The binder covers a largely helical patch on a Lactuca protein, the bifunctional inhibitor/plant lipid transfer protein/seed storage helical domain-containing protein. The patch combines exposed hydrophobic side chains with acidic residues in the helices and adjoining loops.

Target: MNVPYVYGIAMILFGTLLLVKTQGGITSLYCDIEKLIPCLQYGDPAVRPPSRDSECCINIREQEPCLCMFWRDPEFQEEFDTPGALRVARFCRITLPNAAICG

Starting antibody Fv: VH: EVQLQQSGPELVKPGASVKISCKASGYLGYFDSFNWVKQSHGKNLEWIGLIFNSRLTTRYNQKFKGKATLTVDKSSRTAYMELLSLTSEDSAVYYCARKNSKKLLMDVWGAGTTVTVSS VL: DIQMTQTTSSLSASLGDRVTISCRASQDIGNSLHWYQQKPDGTVNLLIFYASKLESGVPSRFSGSGSGTDYSLTISNLEQEDIATYFCQQDKTLPYTFGGGTKLEIK

A model of the two together, with the target as the first chain:
């Protein structure tokens, strides 16, 4: 699923929508926490875990380079250490942000 | 493009309560929050707290717990702050500001609501 | 709570001058530092975010710098419209906190 893309993994800055330059194809690269809305349902343990091709997993994988930026905001930091977040990370096979990774 | 319209000035007696409003025009993101800020004597700014536009979750500055209550009406995109047991120290200008969840910044501010507690 | 300190409460300068407004945090805030302009009519605008980035529509004569605990806002080529009070604010931790403000007047 991944196309070649050019972006830095600088998880320090910040809420900027970056329109992606063309590199063998067109890719829009931006950090948008609203892409994670489809993942919120998995905070309910009665909801089945996300499949890898679900909207949640597709979107959080796209947003994975941005997760430290979201984590650094004190309004959202606790959301990344919940049972729902851990379940999403396991089934979507992404790494959740934490202090060791984001500093 | 979002604008915030705050309710008009309030003149209230000590011991009363007041409820002031902040209405958003335009689209608010799911994770956007209304933030409230007190400005005393035209200078000192103090963050009171926030309420998320869609989640109704609040976070308060501990200093204002018991003084301020934040609510939102999602259908009208209007945030409310109720101030309880008013004293002269509550006389201030109260701002609301939208924190943009995409930028993670308080990038839109209302014009402020003046609350005057008559002694 | 992280205390934000602006030691200069008021400042007077001439049109065309360059001024620098300082802000110090009581602990490292990792560039989670923003500057706001409050015009005399009470209007508040975001100017600078994350220490050094200009908000859209802000003139390039405004610039921000600093890291860790020490930050500054620089205004070059002062114009009449720059009469305002300038506040720094941190959002590294809750509660969000503001500096005491620096009122800029043009003589």

Binder residues are marked HC (heavy chain) or LC (light chain) and numbered sequentially along each chain; unmarked residues belong to the target. All structures and effects on binding are computed predictions, not measurements.

At the start, HC Tyr30 and HC Phe31 lie against Ile37 and Leu40, while HC Phe31, HC Phe52 and HC Leu104 gather around Phe76. HC Lys99 pairs with Asp73 and Glu75. Each design is compared with its parent, the best design so far.

## Design 1: HC F31L, HC K99L

With HC F31L and HC K99L introduced, predicted affinity falls sharply, and no reliable pose emerges. In the parent, HC Phe31 spans Ile33, Glu34, Ile37, Leu40 and Phe76. Leucine offers less surface there and cannot replace the salt bridges of HC Lys99, so either edit could be responsible.

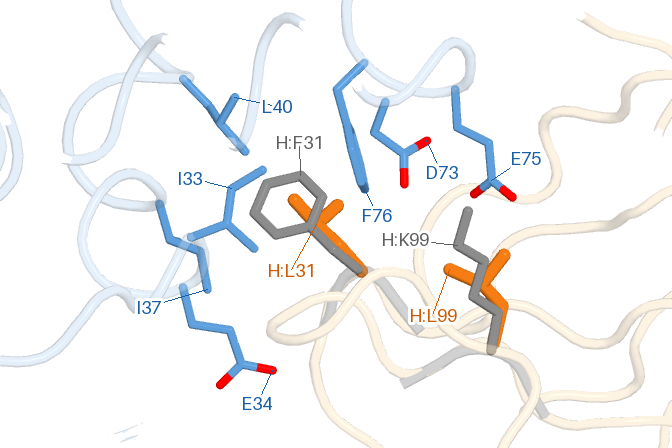
HC F31L and HC K99L on the parent's pose, with old side chains gray, new ones orange, and target Ile33, Glu34, Ile37, Leu40, Asp73, Glu75 and Phe76 blue. Throughout, dashed lines are the polar contacts of just the one model drawn; a bond that most other predictions lack is treated as absent in the text.

## Design 2: HC Y27W, HC L104Y

Swapped into the parent, HC Y27W and HC L104Y severely impair predicted binding, leaving the pose uncertain. HC Tyr27 only grazes Glu34, whereas HC Leu104 in CDR-H3 rests on Met69, Asp73 and Phe76. A tyrosine hydroxyl may fit poorly there, though the tryptophan could also interfere.

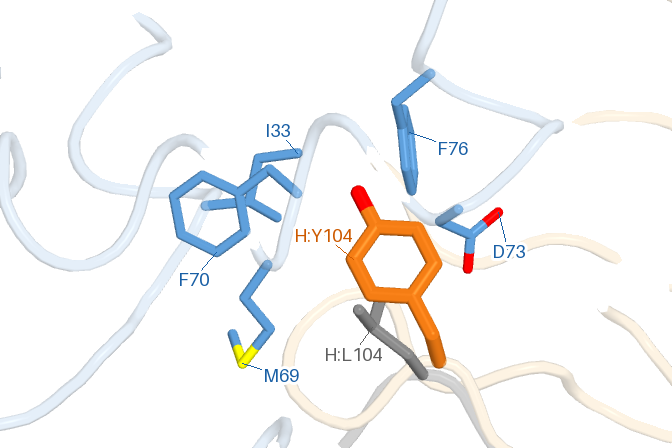
HC L104Y on the parent's pose, near Met69, Phe70, Asp73 and Phe76.

## Design 3: HC R55N, LC Y50W

The HC R55N, LC Y50W variant is predicted to associate far less readily than the parent, with no dependable placement. Neutral asparagine cannot keep the salt bridge from HC Arg55 to Glu79. LC Tyr50 has no consistent target contact, so contacts say little about its share.

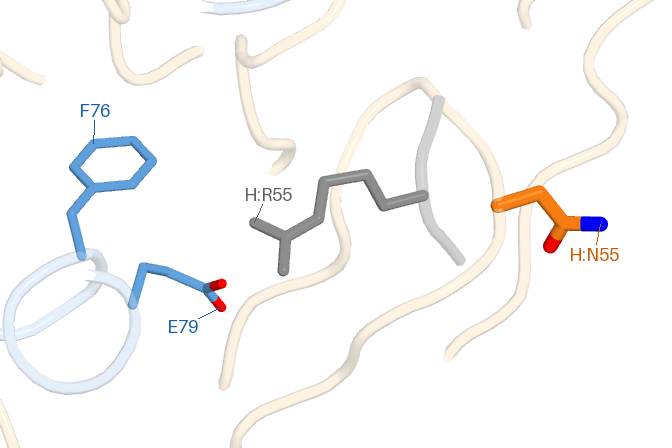
HC R55N on the parent's pose, beside Phe76 and Glu79.

## Design 4: HC F31L, HC L104V

In the HC F31L, HC L104V variant, the binder's modelled hold is much weaker and its position unresolved. Both edits shrink side chains that meet Phe76, plausibly leaving the hydrophobic surface poorly covered.

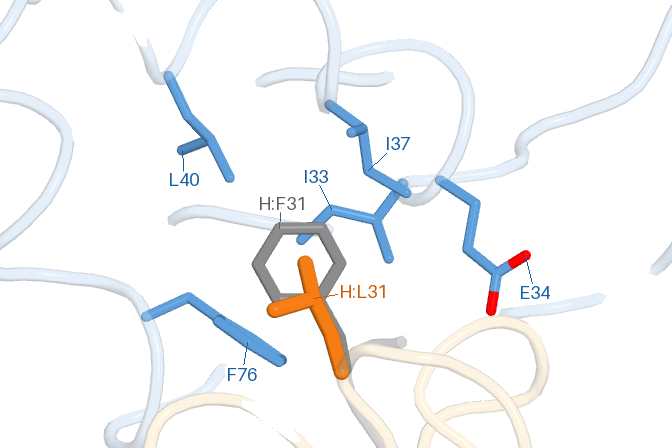
HC F31L on the parent's pose, with Ile33, Ile37, Leu40 and Phe76.

## Design 5: HC G29R, HC S33Y

In the modelled complex, the HC G29R, HC S33Y variant binds far less favorably than the parent and finds no settled pose. The original CDR-H1 residues are small and just brush Glu34 and Glu75, respectively. Bulky replacements may crowd the interface or reshape the loop, even though arginine's charge suits an acidic surface.

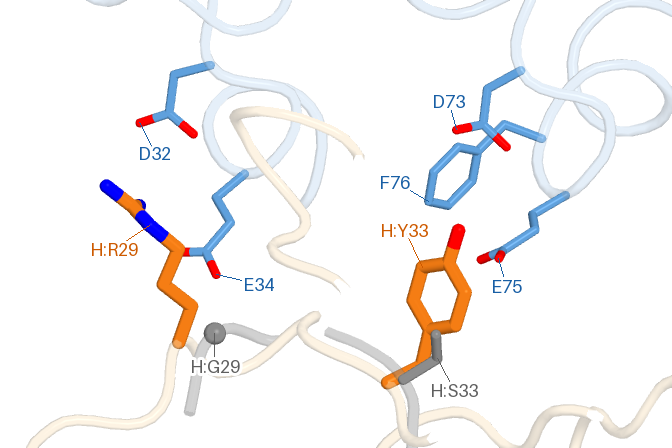
HC G29R and HC S33Y on the parent's pose, near Asp32, Glu34, Asp73 and Glu75.

## Design 6: HC F31I, HC F52L

The variant with HC F31I and HC F52L is predicted to be a badly compromised binder, without a trustworthy pose. HC Phe52 in CDR-H2 originally lies against Glu75 and Phe76. Branched aliphatic side chains may not reproduce the broad packing of the rings they replace.

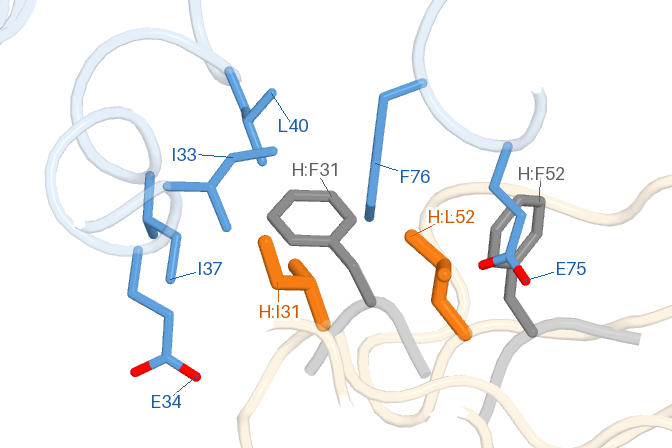
HC F31I and HC F52L with Ile33, Ile37, Glu75 and Phe76.

## Design 7: HC F31D, LC Y50F

With HC F31D and LC Y50F introduced, computed affinity drops steeply and the binding mode is unclear. The LC edit alters no stable contact. Aspartate is the likelier cause, since it would put a negative charge among hydrophobic residues and beside Glu34.

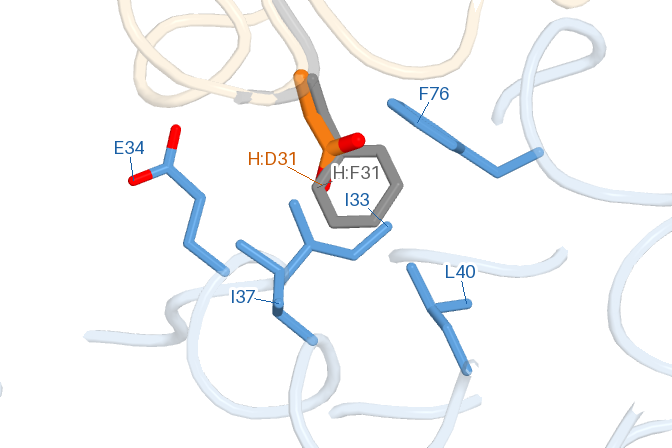
HC F31D with Ile33, Glu34, Ile37, Leu40 and Phe76.

## Design 8: HC Y30W, HC F52Y

Swapped into the parent, HC Y30W and HC F52Y impair predicted binding. HC Trp30 keeps the backbone hydrogen bond to Glu34 and the packing on Ile37 and Leu40. HC Tyr52 stays on Phe76 but trades packing against Glu75 for a hydrogen bond. HC Leu104 exchanges Asp73 for Phe70, and HC Ser101 gains a hydrogen bond to Glu34. The new polar contacts may not repay the cost of shedding water.

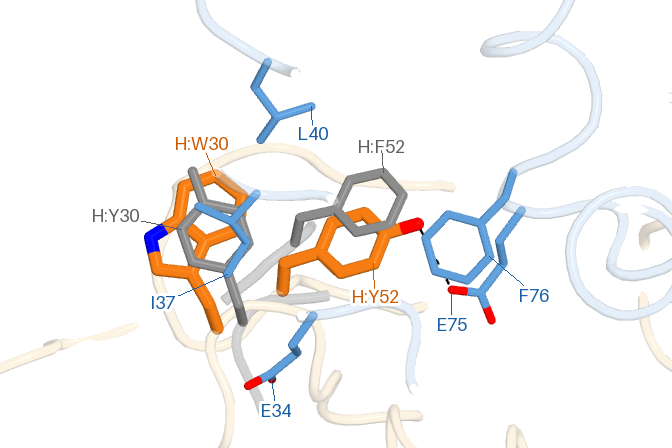
HC Y30W and HC F52Y with Glu34, Ile37, Leu40, Glu75 and Phe76.

## Design 9: HC L104F, LC Y96H

The HC L104F, LC Y96H variant is expected to associate more readily than the parent, and both edits carry forward. HC Phe104 meets Phe70 in place of Met69 while keeping Asp73 and Phe76. LC His96 retains the hydrogen bond to Glu75 but gives up tyrosine's packing on Pro74 and Glu75. HC Arg59 gains a salt bridge to Glu78, and LC Leu94 reaches Glu75. Aromatic packing may help, but neither edit is tested alone.

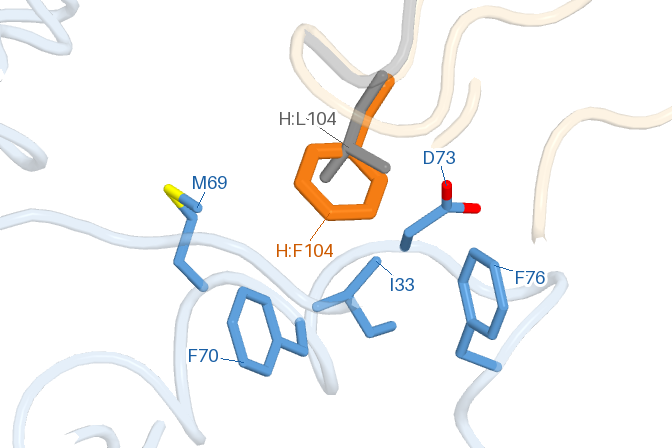
HC L104F with Met69, Phe70, Asp73 and Phe76.

## Design 10: HC F104I, LC D91S

In the HC F104I, LC D91S variant, the predicted hold on the target is weaker. HC Ile104 keeps Asp73 but loses Phe70 and Phe76, suggesting that the ring's reach matters. The LC edit removes only a faint contact with Arg72.

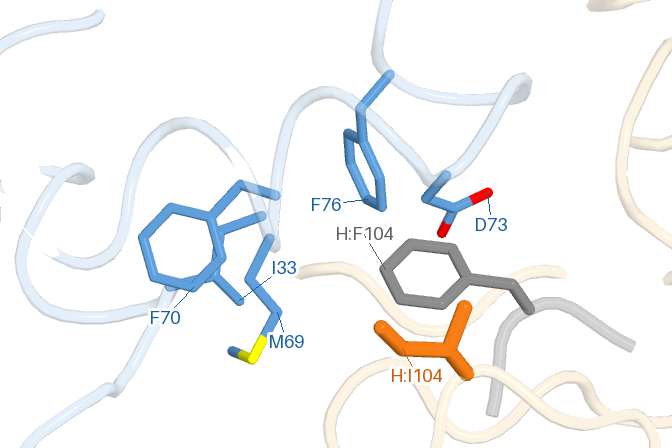
HC F104I with Met69, Phe70, Asp73 and Phe76.

## Design 11: HC L50I, LC L94F

In the modelled complex, the HC L50I, LC L94F variant binds less favorably than the parent. Both positions still touch Glu75, and LC Phe94 keeps Pro74. However, HC Ser33 and HC Arg59 lose hydrogen bonds to Glu75, and the arginine loses its salt bridge to Glu79. The altered shapes may disturb this polar network.

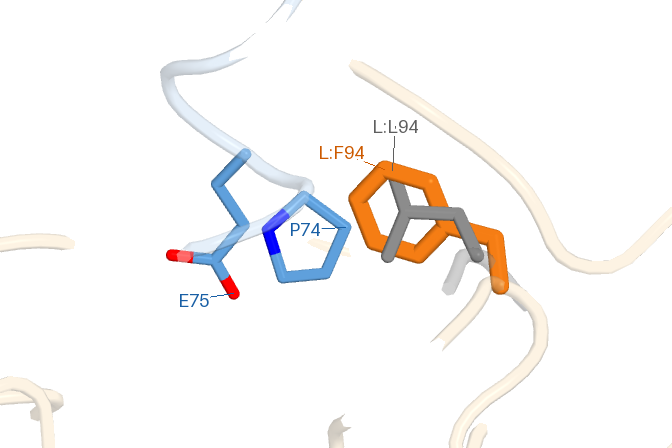
LC L94F beside Pro74 and Glu75.

## Design 12: LC S32D, LC D91M

The variant with LC S32D and LC D91M is predicted to bind about as well as the parent, which is retained. The hydrogen bond from LC Ser32 to Arg72 disappears, and LC Met91 only skims Pro74. HC Arg59 also loses Glu78, and LC Leu94 loses Glu75. These losses do not explain the neutral result.

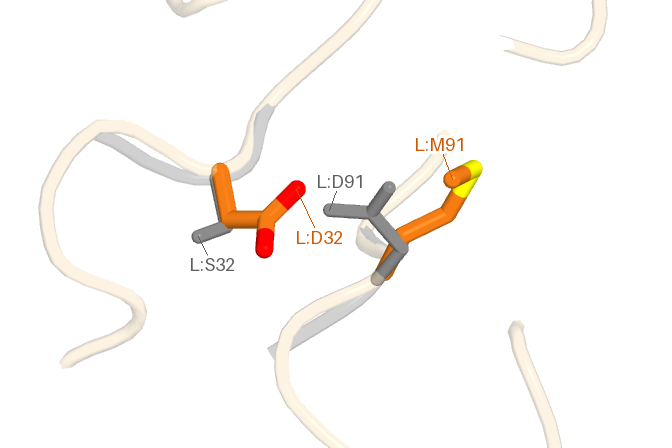
LC S32D and LC D91M, with the parent overlaid on the new pose and no target residue close enough to draw.

## Design 13: HC F52I, LC L94K

With HC F52I and LC L94K introduced, predicted affinity falls a long way. HC Ile52 keeps Phe76 and LC Lys94 keeps Pro74, but both leave Glu75, as does the hydrogen bond from LC His96. The lysine forms no salt bridge, suggesting that positive charge needs precise placement.

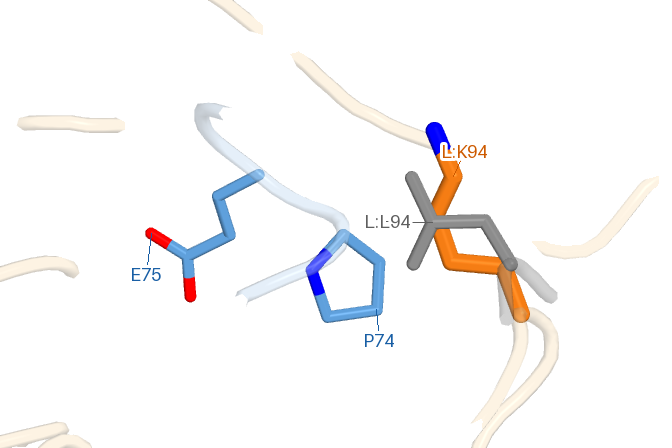
LC L94K beside Pro74 and Glu75.

## Design 14: HC Y30N, HC F52I

Swapped into the parent, HC Y30N and HC F52I greatly impair modelled binding. HC Asn30 keeps its backbone bond to Glu34 but no longer reaches Leu40. Glu75 again loses its contacts with HC position 52, LC Leu94 and LC His96. The recurrence points toward HC F52I without isolating it.

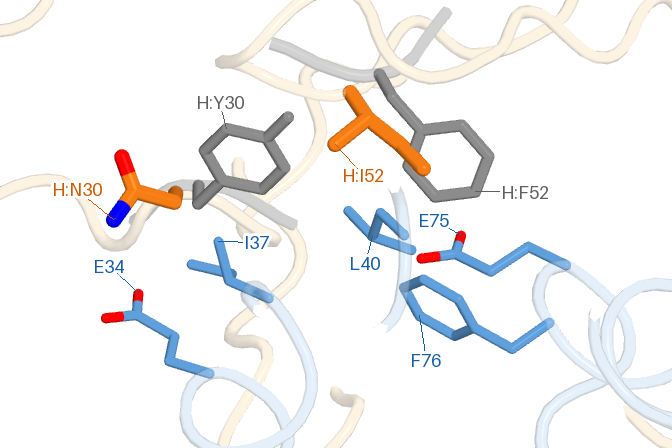
HC Y30N and HC F52I with Glu34, Ile37, Leu40, Glu75 and Phe76.

## Design 15: HC F31M, HC S101K

The HC F31M, HC S101K variant is predicted to associate more readily than the parent, and both edits carry forward. HC Met31 keeps the ring's partners except Leu40 and adds a backbone hydrogen bond to Glu34. Where serine hardly reaches the target, HC Lys101 lies against Ile33 and forms salt bridges with Asp73 and Glu75. HC Asn35 also bonds to Glu75. Together, the gains apparently outweigh HC Tyr30 leaving Leu40, HC Arg55 losing Glu79, and HC Asp32 approaching the like-charged Glu34.

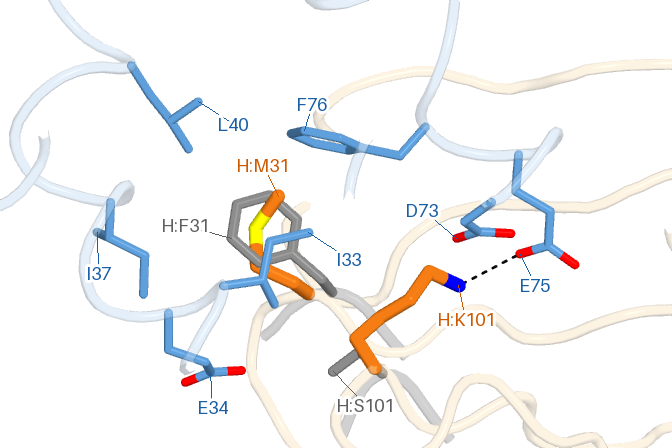
HC F31M and HC S101K with Ile33, Glu34, Ile37, Asp73, Glu75 and Phe76.

## Design 16: HC F52L, HC T57I

In the HC F52L, HC T57I variant, the computed hold is far weaker, with no convincing pose. HC Thr57 scarcely meets Glu79, so removing the HC Phe52 ring from Glu75 and Phe76 is the more plausible cause.

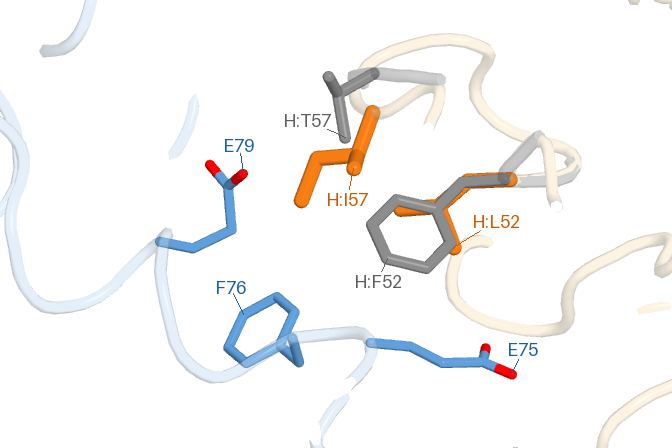
HC F52L and HC T57I on the parent's pose, near Glu75, Phe76 and Glu79.

## What the predictions favor

Design 15 is the best overall. It carries HC F31M, HC S101K, HC L104F and LC Y96H, and is predicted to bind far better than the start, through a confidently modelled interface.

Final Fv: VH: EVQLQQSGPELVKPGASVKISCKASGYLGYMDSFNWVKQSHGKNLEWIGLIFNSRLTTRYNQKFKGKATLTVDKSSRTAYMELLSLTSEDSAVYYCARKNKKKFLMDVWGAGTTVTVSS VL: DIQMTQTTSSLSASLGDRVTISCRASQDIGNSLHWYQQKPDGTVNLLIFYASKLESGVPSRFSGSGSGTDYSLTISNLEQEDIATYFCQQDKTLPHTFGGGTKLEIK

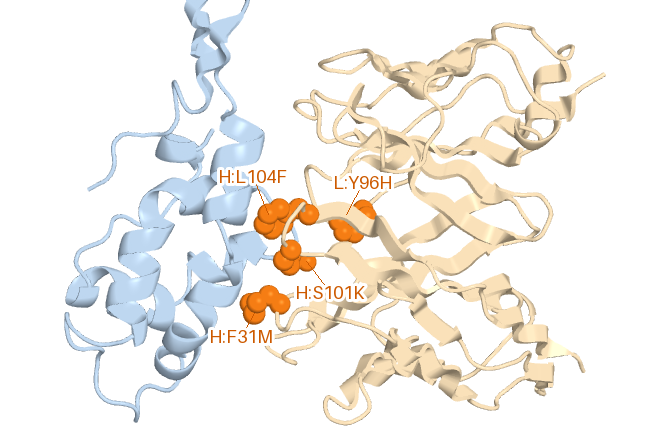
The final complex, with the target pale blue, the binder pale orange and side chains changed from the start as orange spheres.

The predictions favor hydrophobic cover alongside well-placed positive charge, although paired edits leave individual contributions uncertain. HC Tyr30 and flexible HC Met31 cover the helix around Ile37, HC Phe52 rests on Glu75 and Phe76, and HC Phe104 ends up against Met69, Phe70 and Asp73.

The acidic residues suit long basic side chains: HC Lys99 and HC Lys101 at Asp73 and Glu75, HC Lys102 at Asp32, and HC Arg59 at Glu78 and Glu79. Glu75 is a hub, taking hydrogen bonds from HC Ser33, HC Asn35 and LC His96, with HC Leu50 and LC Leu94 packed beside it.

The predictions disfavor designs that replace HC Phe52, put leucine, isoleucine or aspartate at HC 31, put valine, isoleucine or tyrosine at HC 104, enlarge HC Gly29 and HC Ser33 together, or break the hydrogen bonds around Glu75.